User: The target is a type II toxin-antitoxin system RelE family toxin from an unclassified Thioalkalivibrio.

Target sequence: MDARDGAFVMLPVGKPFSTLFFVYRLNYKKSALKCLARMPRGERQRVTGALSRLARDPDEPALDVRPLQGREGYRLRIGRWRVLFRRQDDDLIILVLDAGARGGIYK

Starting nanobody, numbered sequentially along the chain: QVQLQESGGGLVQPGGSLRLSCAASGSISKIIAMGWYRQAPGKQRELVAAINSRGIIIYADSVKGRFTISRDNAKNTVYLQMNSLKPEDTAVYYCTATKPPTRETYWGQGTQVTVSS

Predicted structure:
Amino acid sequence: MDARDGAFVMLPVGKPFSTLFFVYRLNYKKSALKCLARMPRGERQRVTGALSRLARDPDEPALDVRPLQGREGYRLRIGRWRVLFRRQDDDLIILVLDAGARGGIYK
Amino acid sequence: QVQLQESGGGLVQPGGSLRLSCAASGSISKIIAMGWYRQAPGKQRELVAAINSRGIIIYADSVKGRFTISRDNAKNTVYLQMNSLKPEDTAVYYCTATKPPTRETYWGQGTQVTVSS
């Protein structure tokens, strides 16, 4: 029925510090930044919005995240775009390794 | 899975200091936060301080400036330095650790801190 005490930190009324306290920092490799810069603006906004959701909770069920085959890391799918990333839970860091359109990035 | 062992509690006069320690053992990989809660008799459990794996710290307003949390990441140990203790700090202090994906929280057995004149 409910989430246990484990997912929540009791905080002052009006602002749940738990959403800020567990947010991952996004660190981008240059190749990922270059791909983002080349995306059409509307698609870039959708991709960066999904990355913001990923940073807030990389385990959110609604995000289309799958482990990579044969290599360390994960991919996040946003429409025709894929973002490759690793998560460093011990540092609350998501390292964004690369981004690209379907078929051109998994290598 | 995660076992938390607190130490350092005791009896102290108002204005005194104590240092609590909490060592995590067991399945300790991927701990994303550790912290301290306290519960006084007849009161609800409340956050005292927490530190995440990136070093971001939160404190309850009632302890800011008096308590300091720190963490030794290599040993998965968290400390709570409690200075200028007041009778209202009297409580059982619980160590916590939080892991993904469910962000489940593990709890220690607690250590008593009593501040009495």

Advisor: All structures and outcomes here are computed, and none has been checked by experiment.

User: The first mutant changes the binder's CDR3: E to D at position 104 and T to P at position 105. E104 has no steady target contact, and T105 grazes target A7. What happens?

Advisor: The modelled interface deteriorates sharply, and no reliable pose emerges. Such sparse contacts don't explain it. Proline may restrict the loop's backbone, but the two effects can't be separated.

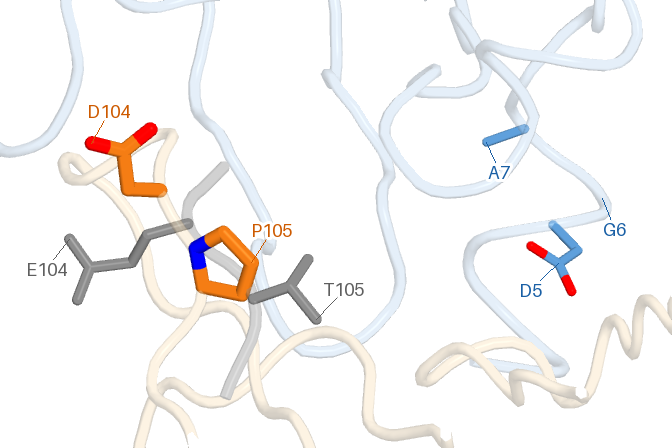
E to D at position 104 and T to P at position 105 near target D5, G6 and A7, with old side chains gray, new ones orange and target residues blue. Here and below, any dashes link polar atoms that lie close in one sampled model; only those that persist from model to model count as bonds in the text.

User: What about A to T at position 33, in CDR1? The alanine packs against target F21 and F22.

Advisor: That is computed to be highly unfavorable, leaving the binder's placement uncertain. Threonine's branched, polar side chain probably doesn't fit where a methyl group meets those rings.

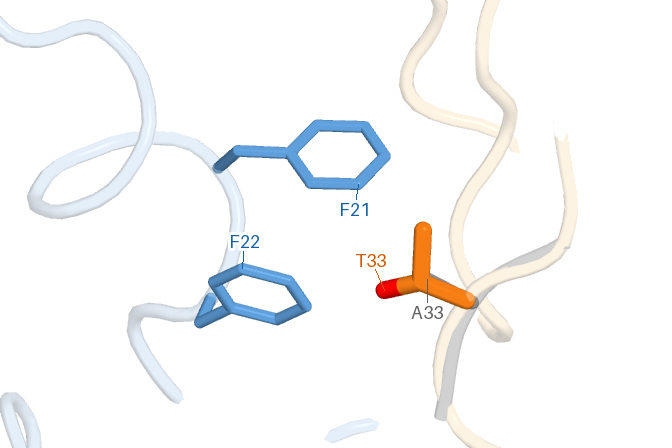
A to T at position 33, beside target F21 and F22.

User: Next come K to G at position 30 and, in CDR2, I to Y at position 56. K30 rests on target D89 and makes a backbone hydrogen bond to D90, while I56 brushes target F21.

Advisor: The calculation favors this pair, and the mutant becomes the parent. G30 gives up the packing but keeps the hydrogen bond, which needs no side chain. Y56 packs on target S18 and F21 and hydrogen bonds to S18. Either replacement could be responsible.

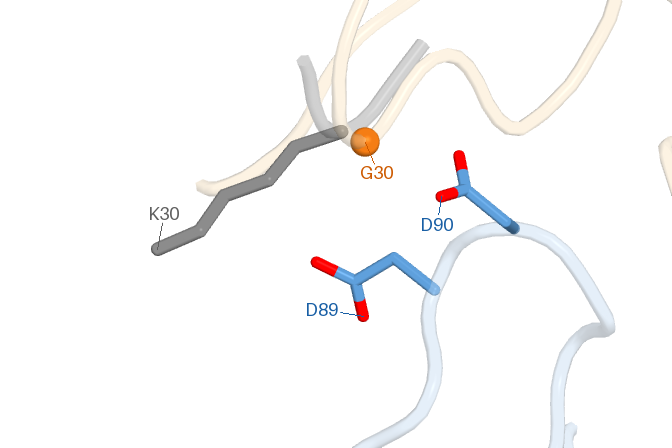
K to G at position 30, with target D89 and D90.

User: And I to Y at position 32? This CDR1 isoleucine lies against target F22, D89 and L92.

Advisor: It is expected to hurt badly, and no dependable pose is found. Tyrosine is likely too bulky for the space between those residues.

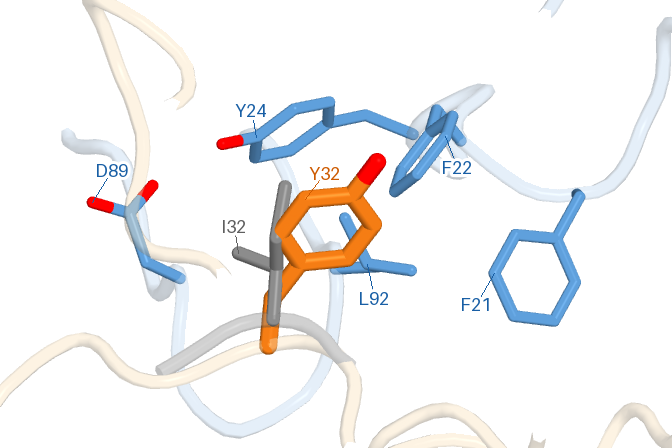
I to Y at position 32, among target F21, F22, Y24, D89 and L92.

User: How does G to E at position 30 fare? The glycine's contact is its backbone bond to target D90.

Advisor: The calculation strongly disfavors it and cannot place the binder confidently. Lysine and glycine both allow a pose, so charge is a plausible cause: glutamate would sit near the target's acidic D89 and D90.

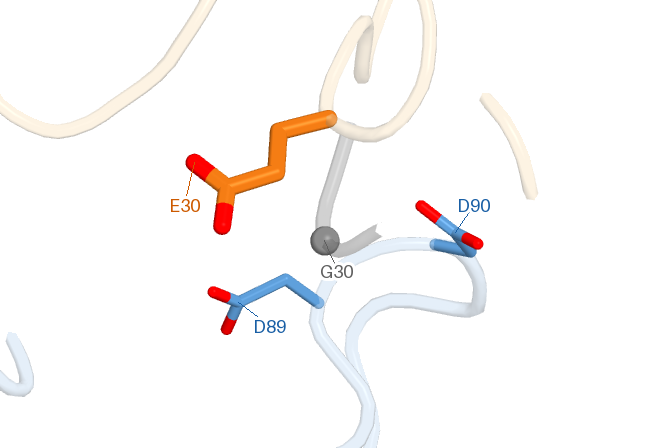
G to E at position 30, near target D89 and D90.

User: In CDR2, S53 packs on target D90 and hydrogen bonds to the backbone of D89, D90 and L92. What does S to A at position 53 do?

Advisor: The modelled interface improves, making this the new parent. The pose shifts, and A53 packs on target D91 and L92 without those hydrogen bonds. Burying a hydroxyl costs its interactions with water, so a small nonpolar group may be the better bargain.

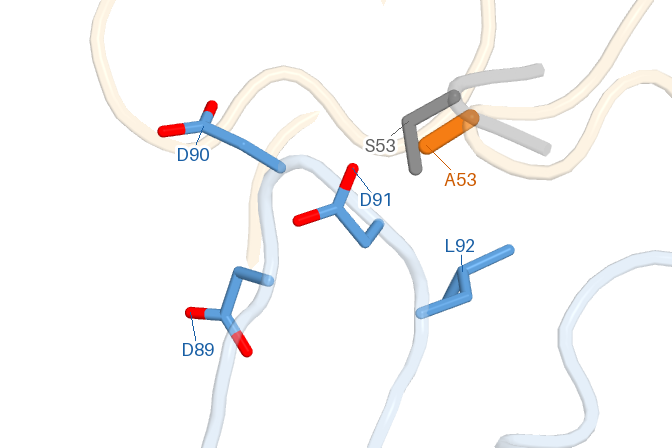
S to A at position 53, with target D89, D90, D91 and L92.

User: What about Y to N at position 56? In this parent the tyrosine packs on target F21.

Advisor: The calculation is essentially indifferent, so the parent keeps tyrosine. The pose moves and N56 only skims F21, suggesting that the ring isn't essential here.

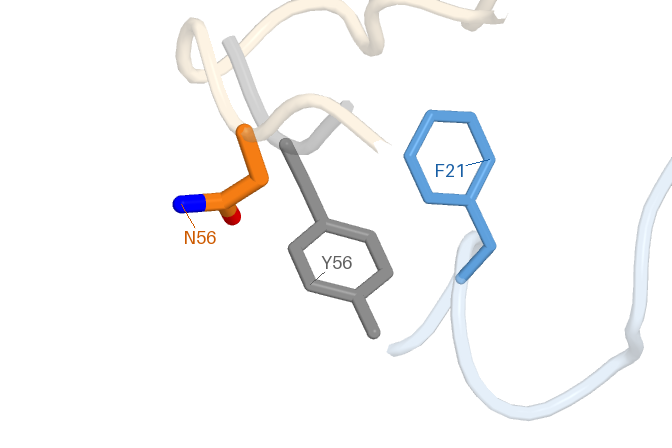
Y to N at position 56, next to target F21.

User: Now take T to V at position 98 with R to D at position 103, both in CDR3. Each old residue packs on target F22. R103 also hydrogen bonds to the backbone of target R56, and packs and forms a salt bridge with D57.

Advisor: Together they are computed to be very unfavorable, with no trustworthy pose. Putting a negative charge near D57 is a likely cause, though valine's lack of a hydroxyl could also matter.

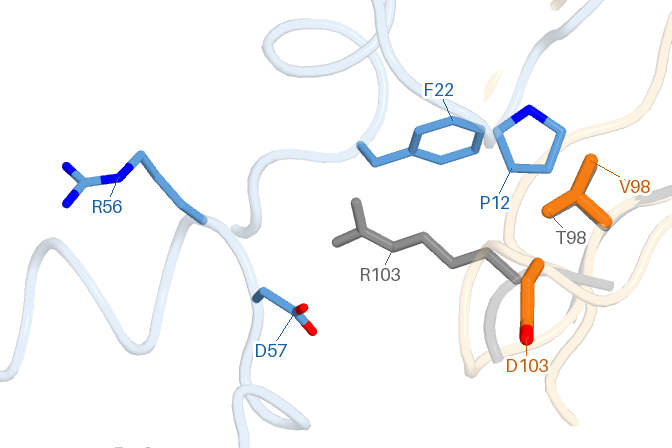
T to V at position 98 and R to D at position 103, with target P12, F22, R56 and D57.

User: Consider I to Y at position 31 and R to Q at position 54. I31, in CDR1, lightly touches target D89 and D90. R54, in CDR2, lies along target R25, D91 and L92 and hydrogen bonds to L92's backbone.

Advisor: The modelled interface deteriorates severely, and the pose becomes uncertain. Glutamine may lack arginine's reach, or tyrosine may crowd the target's acidic loop. This mutant can't distinguish the two.

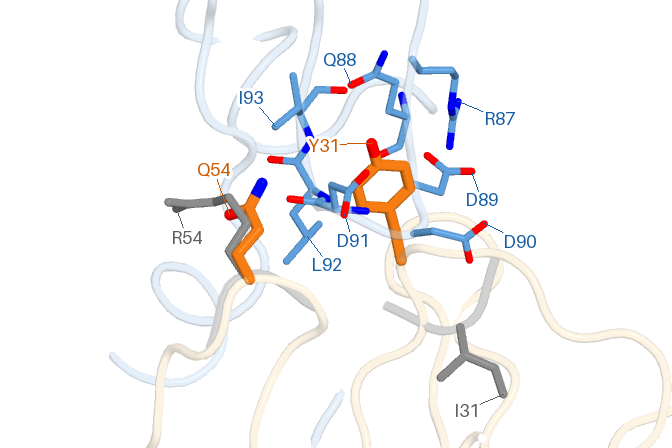
I to Y at position 31 and R to Q at position 54, along the target stretch from R87 to I93.

User: What about T to S at position 98, where the threonine packs on target F22?

Advisor: This replacement is expected to hurt. S98 still meets F22, but the pose shifts. Threonine's extra methyl may give a snugger fit or steady the loop.

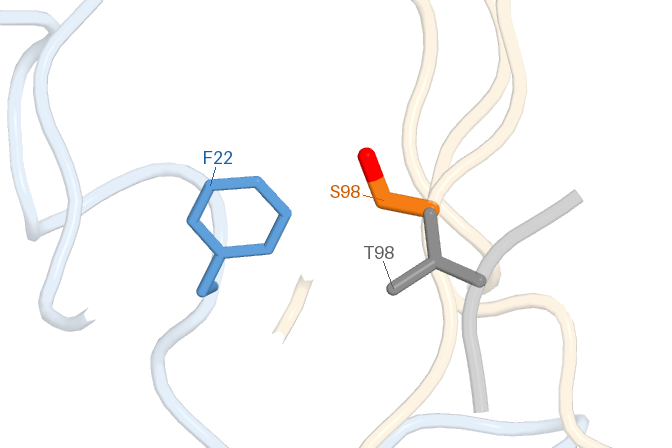
T to S at position 98, beside target F22.

User: And P to S at position 101? This CDR3 proline sits against target D59.

Advisor: The calculation disfavors it. In a shifted pose, S101 hardly reaches D59, and binder R103 loses its packing and salt bridge with target D57. Proline's rigid ring probably holds the loop in a useful shape.

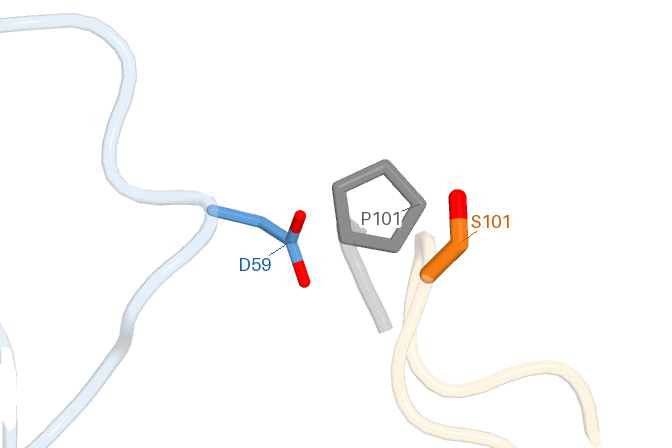
P to S at position 101, near target D59.

User: In CDR2, I58 packs on target F17 and F21. How does I to G at position 58 do?

Advisor: It is expected to hurt a great deal. The binder shifts, and G58 makes only glancing contact with the rings. Removing the side chain likely leaves this hydrophobic patch poorly covered.

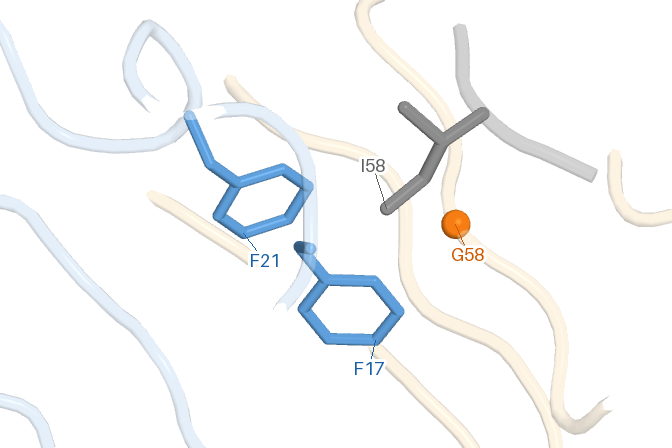
I to G at position 58, with target F17 and F21.

User: What about N to T at position 52? This CDR2 asparagine packs on target F21 and L92 and hydrogen bonds to F21's backbone.

Advisor: The result is computed to be strongly unfavorable, and no convincing pose remains. Threonine is polar too, but it is shorter and branched, and probably can't reproduce the amide's hydrogen bond.

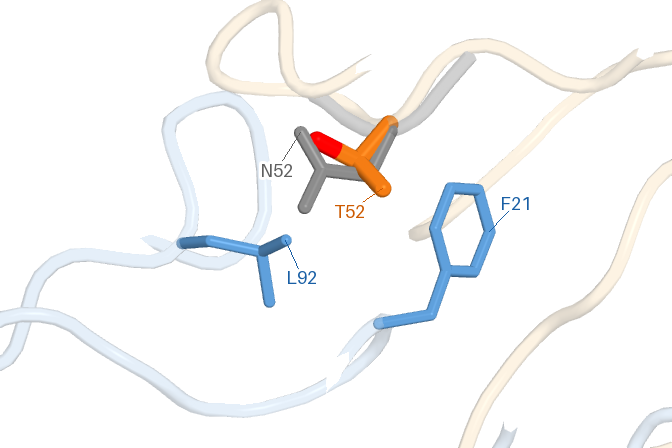
N to T at position 52, with target F21 and L92.

User: Next is I to V at position 31 with P to Y at position 101. I31 grazes target D89 and D90, and P101 packs on target D59.

Advisor: This pair is heavily disfavored by the calculation, which finds no secure placement. Losing the proline is a reasonable suspect, since serine there is also unfavorable, but valine's share is unknown.

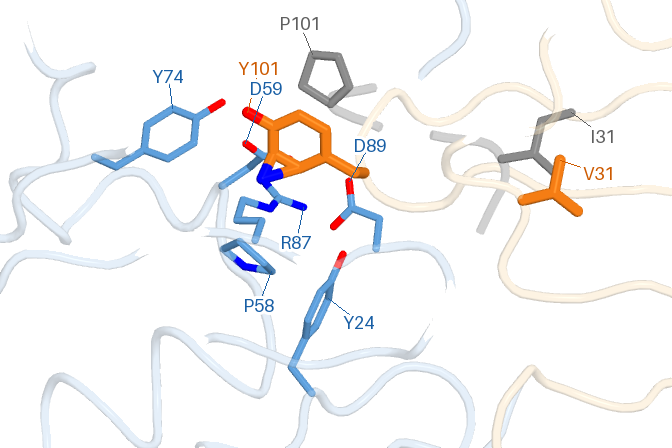
I to V at position 31 and P to Y at position 101, with target residues including D59 and D89.

User: How about I to N at position 32, where isoleucine contacts target F22, D89 and L92?

Advisor: The modelled interface deteriorates drastically, without a credible pose. Asparagine is similar in size but polar. Taken with the tyrosine result, this suggests that the site needs a nonpolar side chain of moderate size.

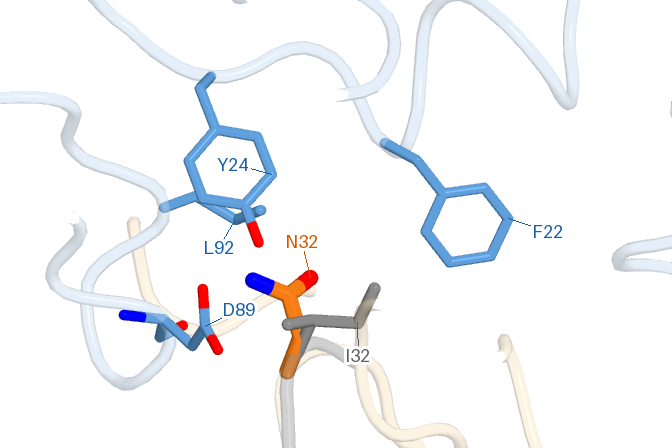
I to N at position 32, among target F22, Y24, D89 and L92.

User: What does E to L at position 104 do? The glutamate has no consistent contact with the target.

Advisor: It is computed to be favorable and is carried forward. L104 just brushes target F8, while binder R103 stops packing on target D57. So light a touch explains little, though a nonpolar residue may suit F8's surroundings better than an acid.

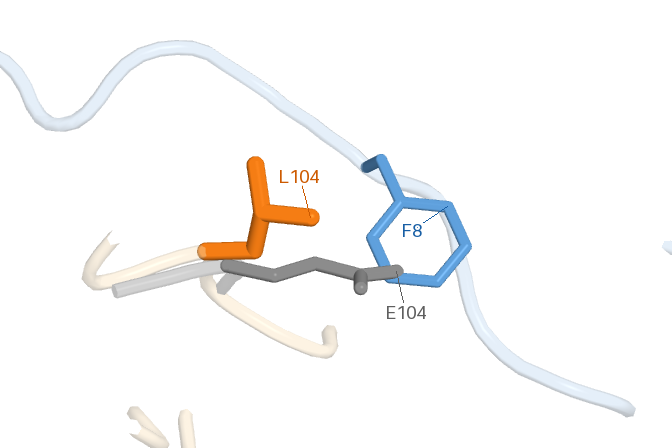
E to L at position 104, near target F8.

User: And T to N at position 102, another CDR3 residue without a steady target contact?

Advisor: The modelled interface improves, and this mutant becomes the parent. N102 only grazes target F8. Elsewhere, the binder's framework K75 gains a salt bridge with target D91 and a hydrogen bond to D90's backbone, so the benefit may be indirect.

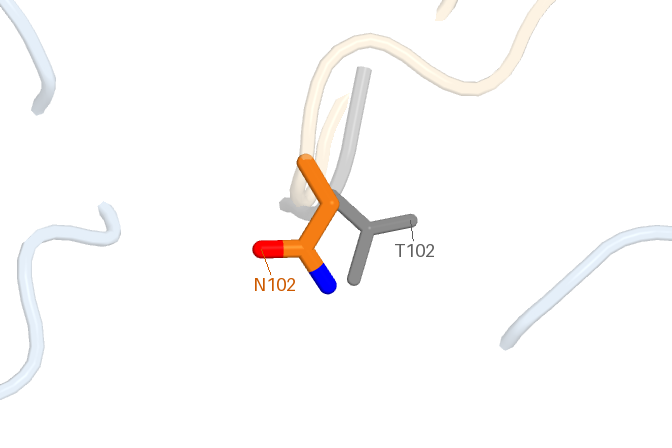
T to N at position 102, with no target residue close enough to be drawn.

User: Which design is best overall?

Advisor: That last mutant, whose modelled interface is confident and far better than the starting one. It carries G30, A53, Y56, N102 and L104.

Final sequence: QVQLQESGGGLVQPGGSLRLSCAASGSISGIIAMGWYRQAPGKQRELVAAINARGYIIYADSVKGRFTISRDNAKNTVYLQMNSLKPEDTAVYYCTATKPPNRLTYWGQGTQVTVSS

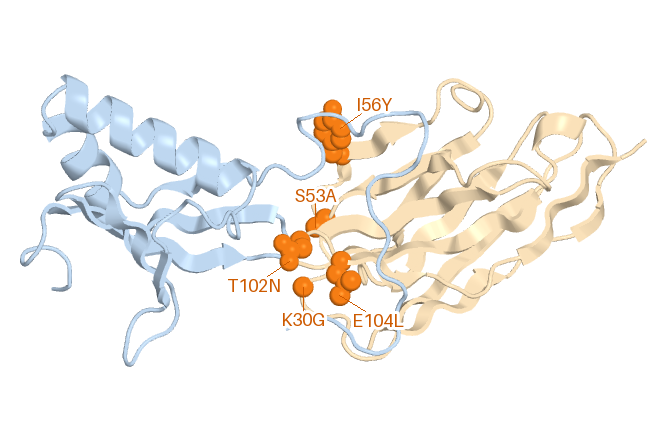
The final complex, with the target pale blue, the binder pale orange and side chains that differ from the start as orange spheres.

User: What does this target want from a binder?

Advisor: The predictions favor close-fitting cover for target F17, F21, F22 and L92. On the binder, that means a medium aliphatic residue at 32, small alanines at 33 and 53, isoleucine at 58, and threonine over serine at 98. Asparagine at 52 adds a hydrogen bond to the target's backbone, while position 56 accepts tyrosine or asparagine.

Around the target's acidic D89 to D91 loop, the favored design uses binder G30's backbone, R54 and K75. In CDR3, the predictions favor proline at 101 against target D59, asparagine at 102 and leucine at 104. R103 meets target F22 and R56, but like R54, it is only replaced as part of a pair, so its importance is less certain.

The calculations argue against an acid at 30, a bulky or polar residue at 32, threonine at 33 or 52, and stripping the side chain from 58.